Student: The target is thiosulfate sulfurtransferase from Robiginitomaculum sp.

Target sequence: MLCLQFRHDMKSRHVNVYEAQELLKTTPDMVVLDLRTADEFEMFYIVDAVNLDCESEFFERRINQLDRDVPYLIHCHSGGRSIKVLELFKEHGFKNITHMDGGLREWMHTELPLISNWSI

Starting nanobody, numbered sequentially: EVQLVESGGGLVQAGGSLGLSCSASGLTVRDYNMGWYRQAPGKQREFVARISTSGLIRYADTVKGRFTISRDNAKNTVYLQMNSLKPEDTAVYYCSSLSRTADQYWGQGTLVTVSS

Co-folded model of the target and the binder:
Amino acid sequence: MLCLQFRHDMKSRHVNVYEAQELLKTTPDMVVLDLRTADEFEMFYIVDAVNLDCESEFFERRINQLDRDVPYLIHCHSGGRSIKVLELFKEHGFKNITHMDGGLREWMHTELPLISNWSI
Amino acid sequence: EVQLVESGGGLVQAGGSLGLSCSASGLTVRDYNMGWYRQAPGKQREFVARISTSGLIRYADTVKGRFTISRDNAKNTVYLQMNSLKPEDTAVYYCSSLSRTADQYWGQGTLVTVSS
Repeated sequence: MLCLQFRHDMKSRHVNVYEAQELLKTTPDMVVLDLRTADEFEMFYIVDAVNLDCESEFFERRINQLDRDVPYLIHCHSGGRSIKVLELFKEHGFKNITHMDGGLREWMHTELPLISNWSI
Repeated sequence: EVQLVESGGGLVQAGGSLGLSCSASGLTVRDYNMGWYRQAPGKQREFVARISTSGLIRYADTVKGRFTISRDNAKNTVYLQMNSLKPEDTAVYYCSSLSRTADQYWGQGTLVTVSS
């Protein structure tokens, strides 16, 4: 069996919320992919985030429709849901995935930009 | 049905300028992250510029200062003004859209050729 070599077209890394903000400033094509439910997203989200519920039965099909060459910053509320699907992104050939540890919960403890729809 | 239609491509001499347009139907450009990408023969598609739903504008380092993305919500059109063109800018240029719910659409592309 000649399958002992790994060929990885995908980079994965973990960042905290402050490192994520810096990465967003320095990576102009990075897309924030919010993996929470639509109901959670509608309440508040990171500016310009795109929502794709990772617990949806359509999740795997929907990520197949995304551009593999775009760098993504993925998160959920606290990191639990998003970490579970990190390997699925690798399996689908995504080349640059960054996981924001601590999720939106940690982001909300900062002065970093956030859109809130429930305050008005 | 969503359609993105690019126009404005052509042949231009190095140092010249060219304006690209992307007319959208079936979506409202104000509500989408709109972008330009390009692909030269034998190369991977690369990011050029994006204007987000919040109005945040980002450029690839290779075009910063020479290219300008803009959006006209009344005409439902996104533009890419390209100045100080170089032979390395030769590529097929694609308009893209990404909805807040991860729906992605692409135009057919328009060829830009920059001669030396």

Tutor: All structures and effects here are computed, so real binding may differ.

Student: I'm tempted to drop the first change, serine 99 to glutamate in CDR3. Would I miss a better binder?

Tutor: No, drop it; predicted binding falls sharply. Ser99 only grazes target Val50, and with glutamate the model finds no convincing complex. A longer, charged side chain may not fit beside that hydrophobic residue.

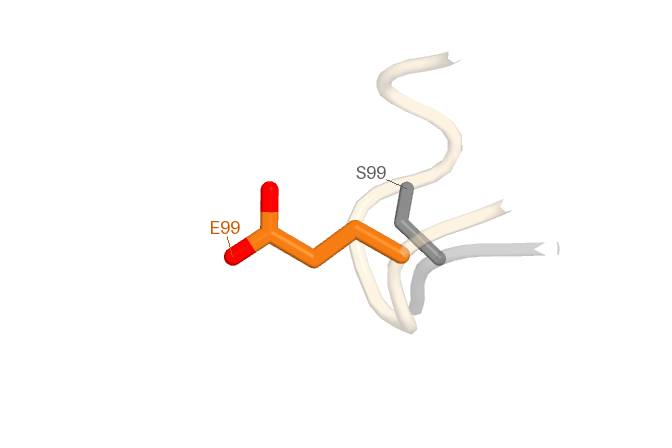
Serine 99 to glutamate, old side chain gray and new orange, with no target residue (blue in these close-ups) near enough to draw. The close-ups each come from a single predicted structure, whose polar contacts are dashed; the text counts only contacts that most of the models share.

Student: Does changing serine 52 to threonine and arginine 58 to asparagine in CDR2, with arginine 100 to glutamine in CDR3, hurt binding?

Tutor: No, it is predicted to help, and this becomes the working design. Thr52 retains the hydrogen bond and packing with target Asp48. Asn58 still rests against target Pro28 but loses a hydrogen bond to the target's Leu24 backbone. Gln100 keeps its contact with target Phe41 and backbone pairing with Asn51, adding a hydrogen bond to Tyr45. No single change can claim the gain.

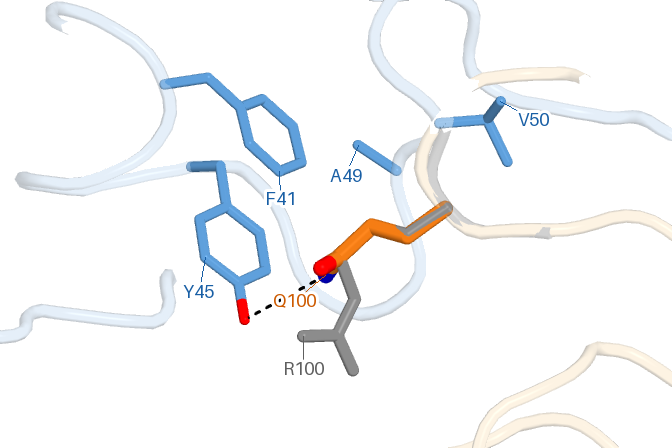
Arginine 100 to glutamine, with target Phe41, Tyr45, Ala49 and Val50.

Student: Is threonine 53 to isoleucine, in CDR2, likely to be harmful?

Tutor: No, it is predicted to be beneficial, and Ile53 joins the working design. Threonine hydrogen-bonds to target Asp48, whereas isoleucine just brushes it. That bond appears dispensable, though the contacts don't explain the improvement.

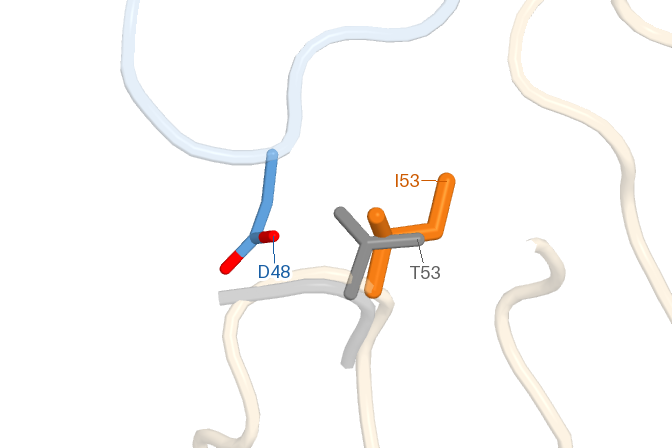
Threonine 53 to isoleucine, with target Asp48.

Student: Would I miss a better binder by skipping serine 99 to tyrosine, glutamine 100 to isoleucine and alanine 102 to tryptophan?

Tutor: No, expected binding is far worse. The model can no longer place the nanobody reliably. This CDR3 stretch normally lies along the target's Val50 to Leu52 strand, with Ala102 against Leu52, and two new aromatic rings may crowd it.

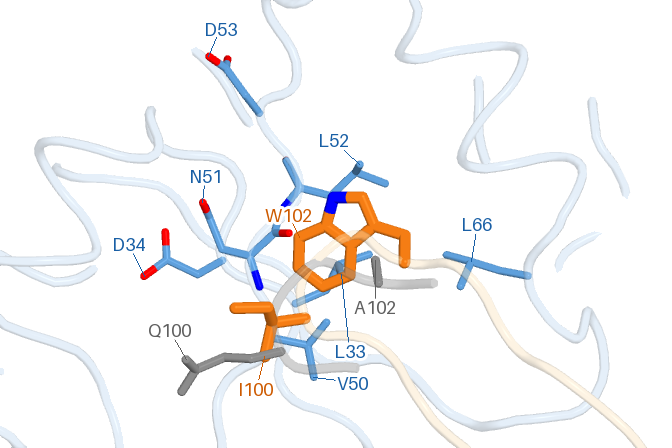
Alanine 102 to tryptophan and glutamine 100 to isoleucine, overlaid on the earlier pose, with target Val50, Asn51 and Leu52.

Student: Does arginine 50 to methionine with leucine 56 to histidine, both in CDR2, hurt?

Tutor: Yes, it hurts predicted binding. Arg50 hydrogen-bonds to the backbone of target Pro28 and Met30 and lies against Asp29. Methionine cannot donate those bonds and hardly reaches this loop. His56, like leucine, only skims target Asp48. Binder Asn58 gains a bond to the Pro28 backbone, apparently too little compensation.

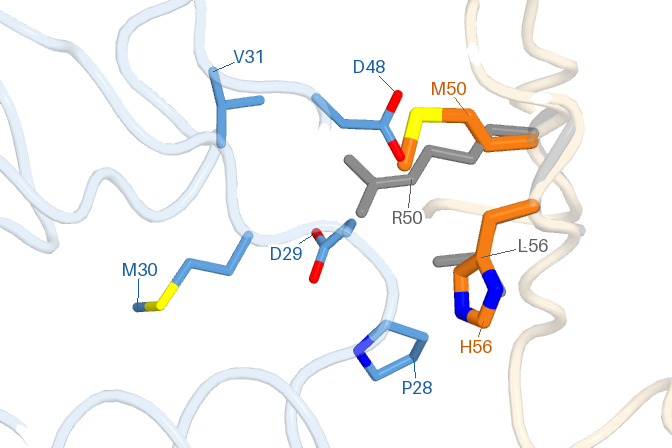
Arginine 50 to methionine and leucine 56 to histidine, with target Pro28, Asp29, Met30 and Asp48.

Student: Is arginine 50 to isoleucine with asparagine 58 to threonine likely to be harmful?

Tutor: Yes, the prediction is weaker binding. Ile50 still touches target Asp29 but loses both backbone bonds, while Thr58 keeps its packing on target Pro28 and adds a bond to that backbone. Both weakened variants lack Arg50, suggesting its hydrogen bonds matter, though neither isolates it.

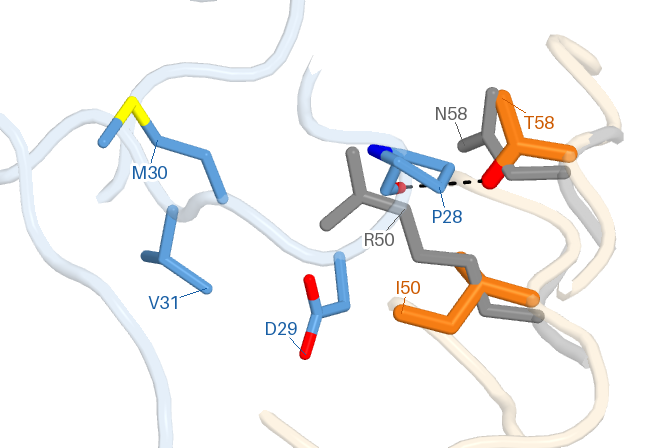
Arginine 50 to isoleucine and asparagine 58 to threonine, with target Pro28, Asp29, Met30 and Val31.

Student: Would dropping glutamine 104 to serine, in CDR3, cost me a better binder?

Tutor: No, predicted binding is about the same, so Gln104 stays. The shorter serine loses the hydrogen bond to target Asp67's backbone, and framework Trp106 loses contact with Asp67 too. Those contacts seem to contribute little.

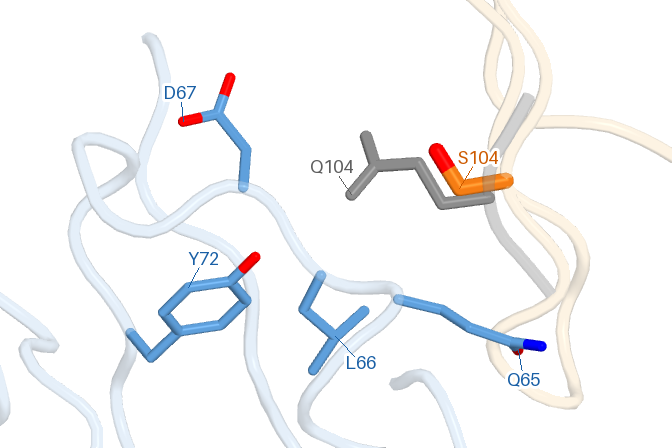
Glutamine 104 to serine, with target Gln65, Leu66, Asp67 and Tyr72.

Student: Does combining leucine 56 to histidine, serine 99 to isoleucine and glutamine 100 to leucine hurt?

Tutor: Yes, predicted binding drops steeply. No dependable arrangement emerges, so Gln100's contacts with target Phe41, Tyr45 and Asn51 have no clear replacement. Charged, aromatic and branched replacements for Ser99 all accompany this result, suggesting limited room, although only glutamate appears alone.

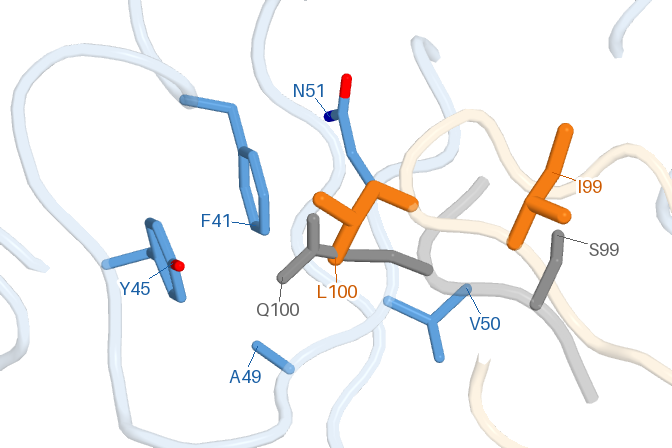
Glutamine 100 to leucine and serine 99 to isoleucine, with target Phe41, Tyr45, Val50 and Asn51.

Student: Are serine 54 to tyrosine and tyrosine 59 to methionine in CDR2, plus glutamine 100 to tyrosine, likely to be harmful?

Tutor: Yes, likely very harmful. The modelled binding position becomes uncertain. Ser54 normally hydrogen-bonds to target Asp48 through both backbone and side chain, while Tyr59 merely grazes target Pro28. A ring at 54 or 100 could disrupt a close fit.

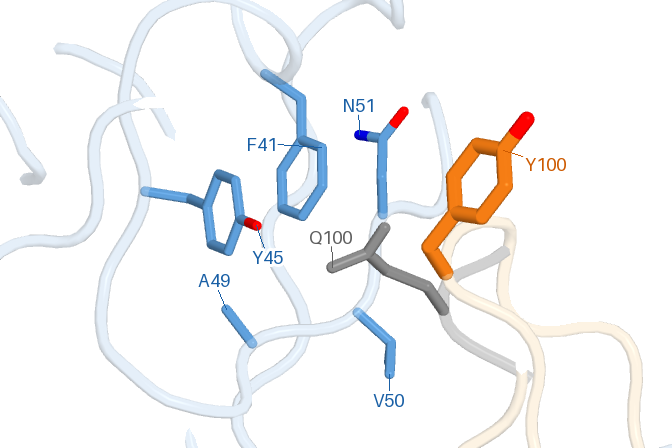
Glutamine 100 to tyrosine, with target Phe41, Tyr45, Val50 and Asn51.

Student: I'm tempted to drop tyrosine 32 to asparagine in CDR1 with threonine 101 to glutamate in CDR3. Would I miss a better binder?

Tutor: Yes, keep them; predicted binding improves, and both enter the working design. Position 32 has no lasting target contact either way. Glu101 keeps threonine's backbone hydrogen bond to target Arg62, while binder Gln100 loses its bond to target Tyr45. A negative charge near Arg62 might help, but no new salt bridge appears, so the cause is unclear.

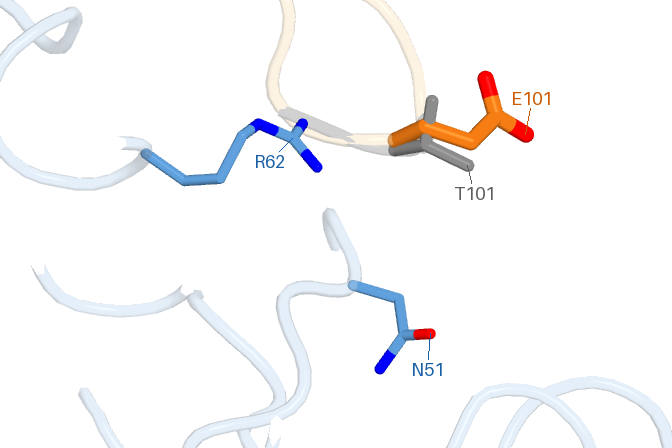
Threonine 101 to glutamate, with target Asn51 and Arg62.

Student: Does serine 54 to asparagine with leucine 98 to tyrosine, in CDR3, hurt?

Tutor: Yes, modelled binding is much worse. Asn54 keeps a side-chain bond to target Asp48 but loses the backbone one. Tyr98 lies against target Val31 and Val50 as leucine does, though perhaps less comfortably. Binder Gln100 regains its bond to target Tyr45 without rescuing the design.

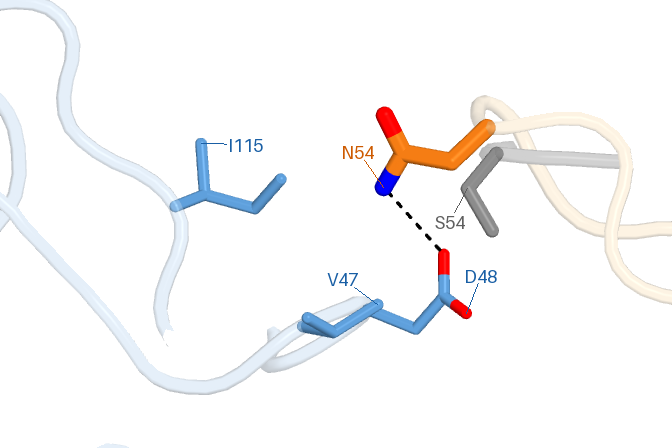
Serine 54 to asparagine, with target Val47, Asp48 and Ile115.

Student: Is aspartate 103 to tyrosine, in CDR3, likely to be harmful?

Tutor: No, likely neutral, and Asp103 stays. Its salt bridge with target Arg62 gives way to ring packing. Binder Ala102 gains a backbone bond to Arg62 and loses contact with target Leu52. These exchanges may roughly cancel.

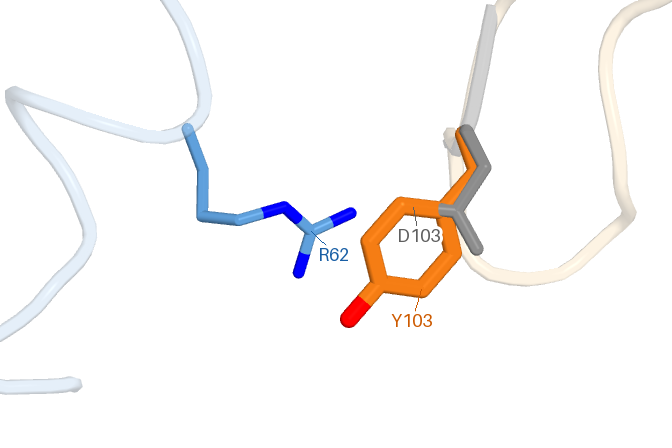
Aspartate 103 to tyrosine, with target Arg62.

Student: Would I miss a better binder by dropping serine 54 to glutamate with glutamate 101 to arginine?

Tutor: No, drop them; expected binding declines. Glu54 leans on target Val47 and Asp48 and keeps its backbone bond, but loses the side-chain one. Arg101 keeps its backbone bond to target Arg62, adding a salt bridge with Glu42 and a hydrogen bond to Asn51. Binder Gln100 regains target Tyr45, while Ala102 loses Leu52. Placing like charges beside Asp48 and Arg62 may outweigh the added contacts.

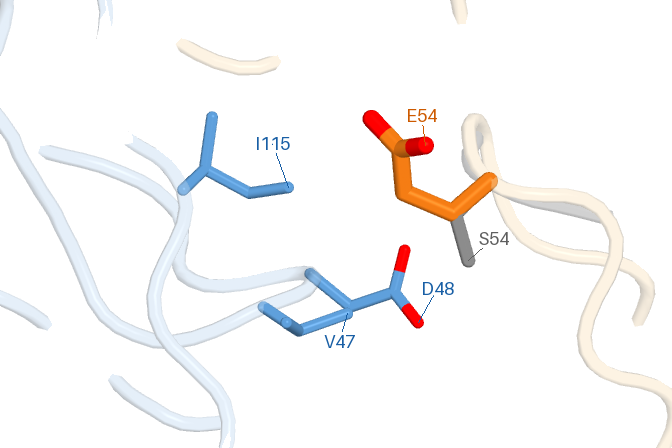
Serine 54 to glutamate, with target Val47, Asp48 and Ile115.

Student: Does serine 54 to tyrosine with glutamine 100 to phenylalanine hurt?

Tutor: Yes, severely, according to the prediction. No trustworthy complex forms. Phenylalanine might seem a natural partner for target Phe41, but it could disturb position 100's backbone pairing with target Asn51. Alternatively, Tyr54 alone could be responsible by displacing serine's grip on target Asp48.

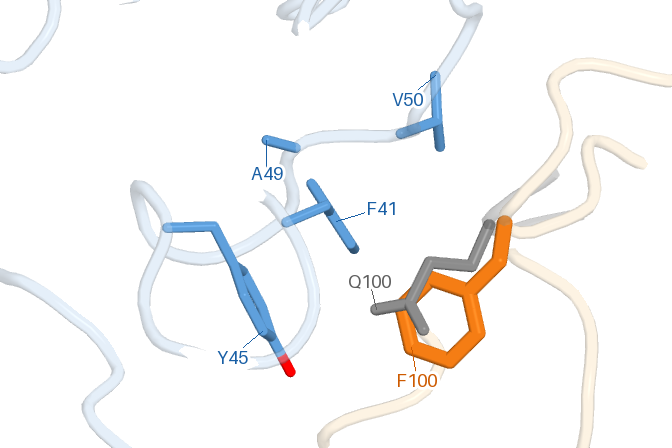
Glutamine 100 to phenylalanine, with target Phe41, Tyr45, Ala49 and Val50.

Student: Are serine 54 to tyrosine, alanine 102 to isoleucine and glutamine 104 to asparagine likely to be harmful?

Tutor: Yes, likely very harmful. The model cannot settle on a placement, leaving the former contacts with target Asp48, Leu52 and Asp67 in doubt. Position 104 tolerates serine, so suspicion falls on the added bulk at 54 or 102.

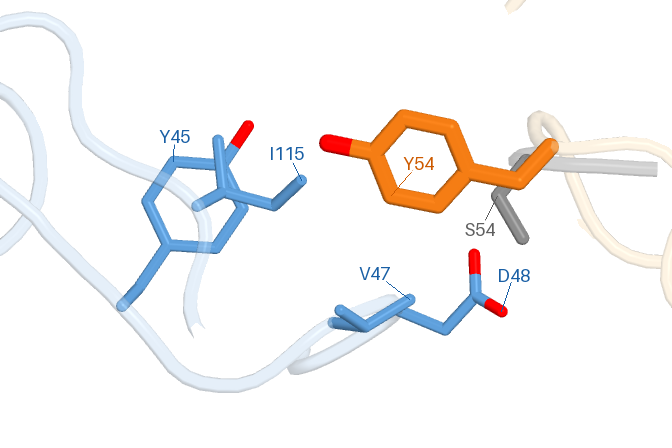
Serine 54 to tyrosine, overlaid on the earlier pose, with target Tyr45, Val47, Asp48 and Ile115.

Student: Would dropping isoleucine 53 to valine with leucine 98 to asparagine mean missing a better binder?

Tutor: No, predicted binding weakens. Val53 brushes target Asp48 just as isoleucine does, but polar Asn98 largely leaves target Val31 and Val50, probably sacrificing hydrophobic packing. Binder Asn33 gains a bond to the target's Asp48 backbone, Gln104 reaches target Leu66, and Ala102 shifts from target Leu52 to Val50, without making up the difference.

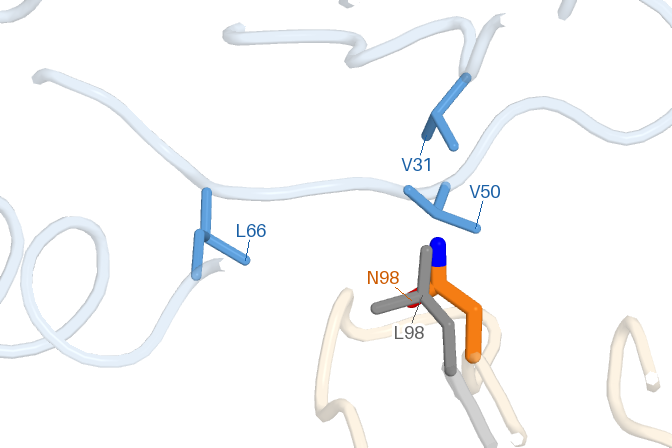
Leucine 98 to asparagine, with target Val31, Val50 and Leu66.

Student: Which design is best overall?

Tutor: The one carrying Asn32, Thr52, Ile53, Asn58, Gln100 and Glu101. It is predicted to bind far better than the start, with a confidently modelled interface.

Final sequence: EVQLVESGGGLVQAGGSLGLSCSASGLTVRDNNMGWYRQAPGKQREFVARITISGLINYADTVKGRFTISRDNAKNTVYLQMNSLKPEDTAVYYCSSLSQEADQYWGQGTLVTVSS

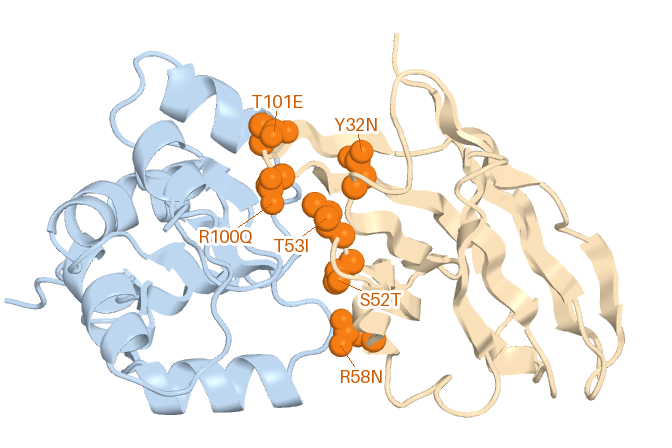
The final complex, target pale blue and nanobody pale orange, with changed side chains as orange spheres.

Student: What does this target want from a binder?

Tutor: The predictions favor Arg50 donating hydrogen bonds to the target's Pro28 to Met30 loop, and small hydroxyl residues, Thr52 and Ser54, holding target Asp48, with isoleucine preferred to threonine at 53. In CDR3 they favor aliphatic Leu98 on target Val31 and Val50, small residues at 99 and 102, Gln100 pairing its backbone with target Asn51, and Glu101 beside target Arg62. Framework Arg45 forms salt bridges with target Asp67 and Asp69, and Phe47 rests on target Pro28 and Asp29, though neither is varied. Positions 103 and 104 look more forgiving.

They argue against larger residues at 54, 99 and 102, hydrophobic replacements at 50 and 100, and asparagine or tyrosine at 98. Most of that evidence comes from combined changes, so individual preferences remain inferences.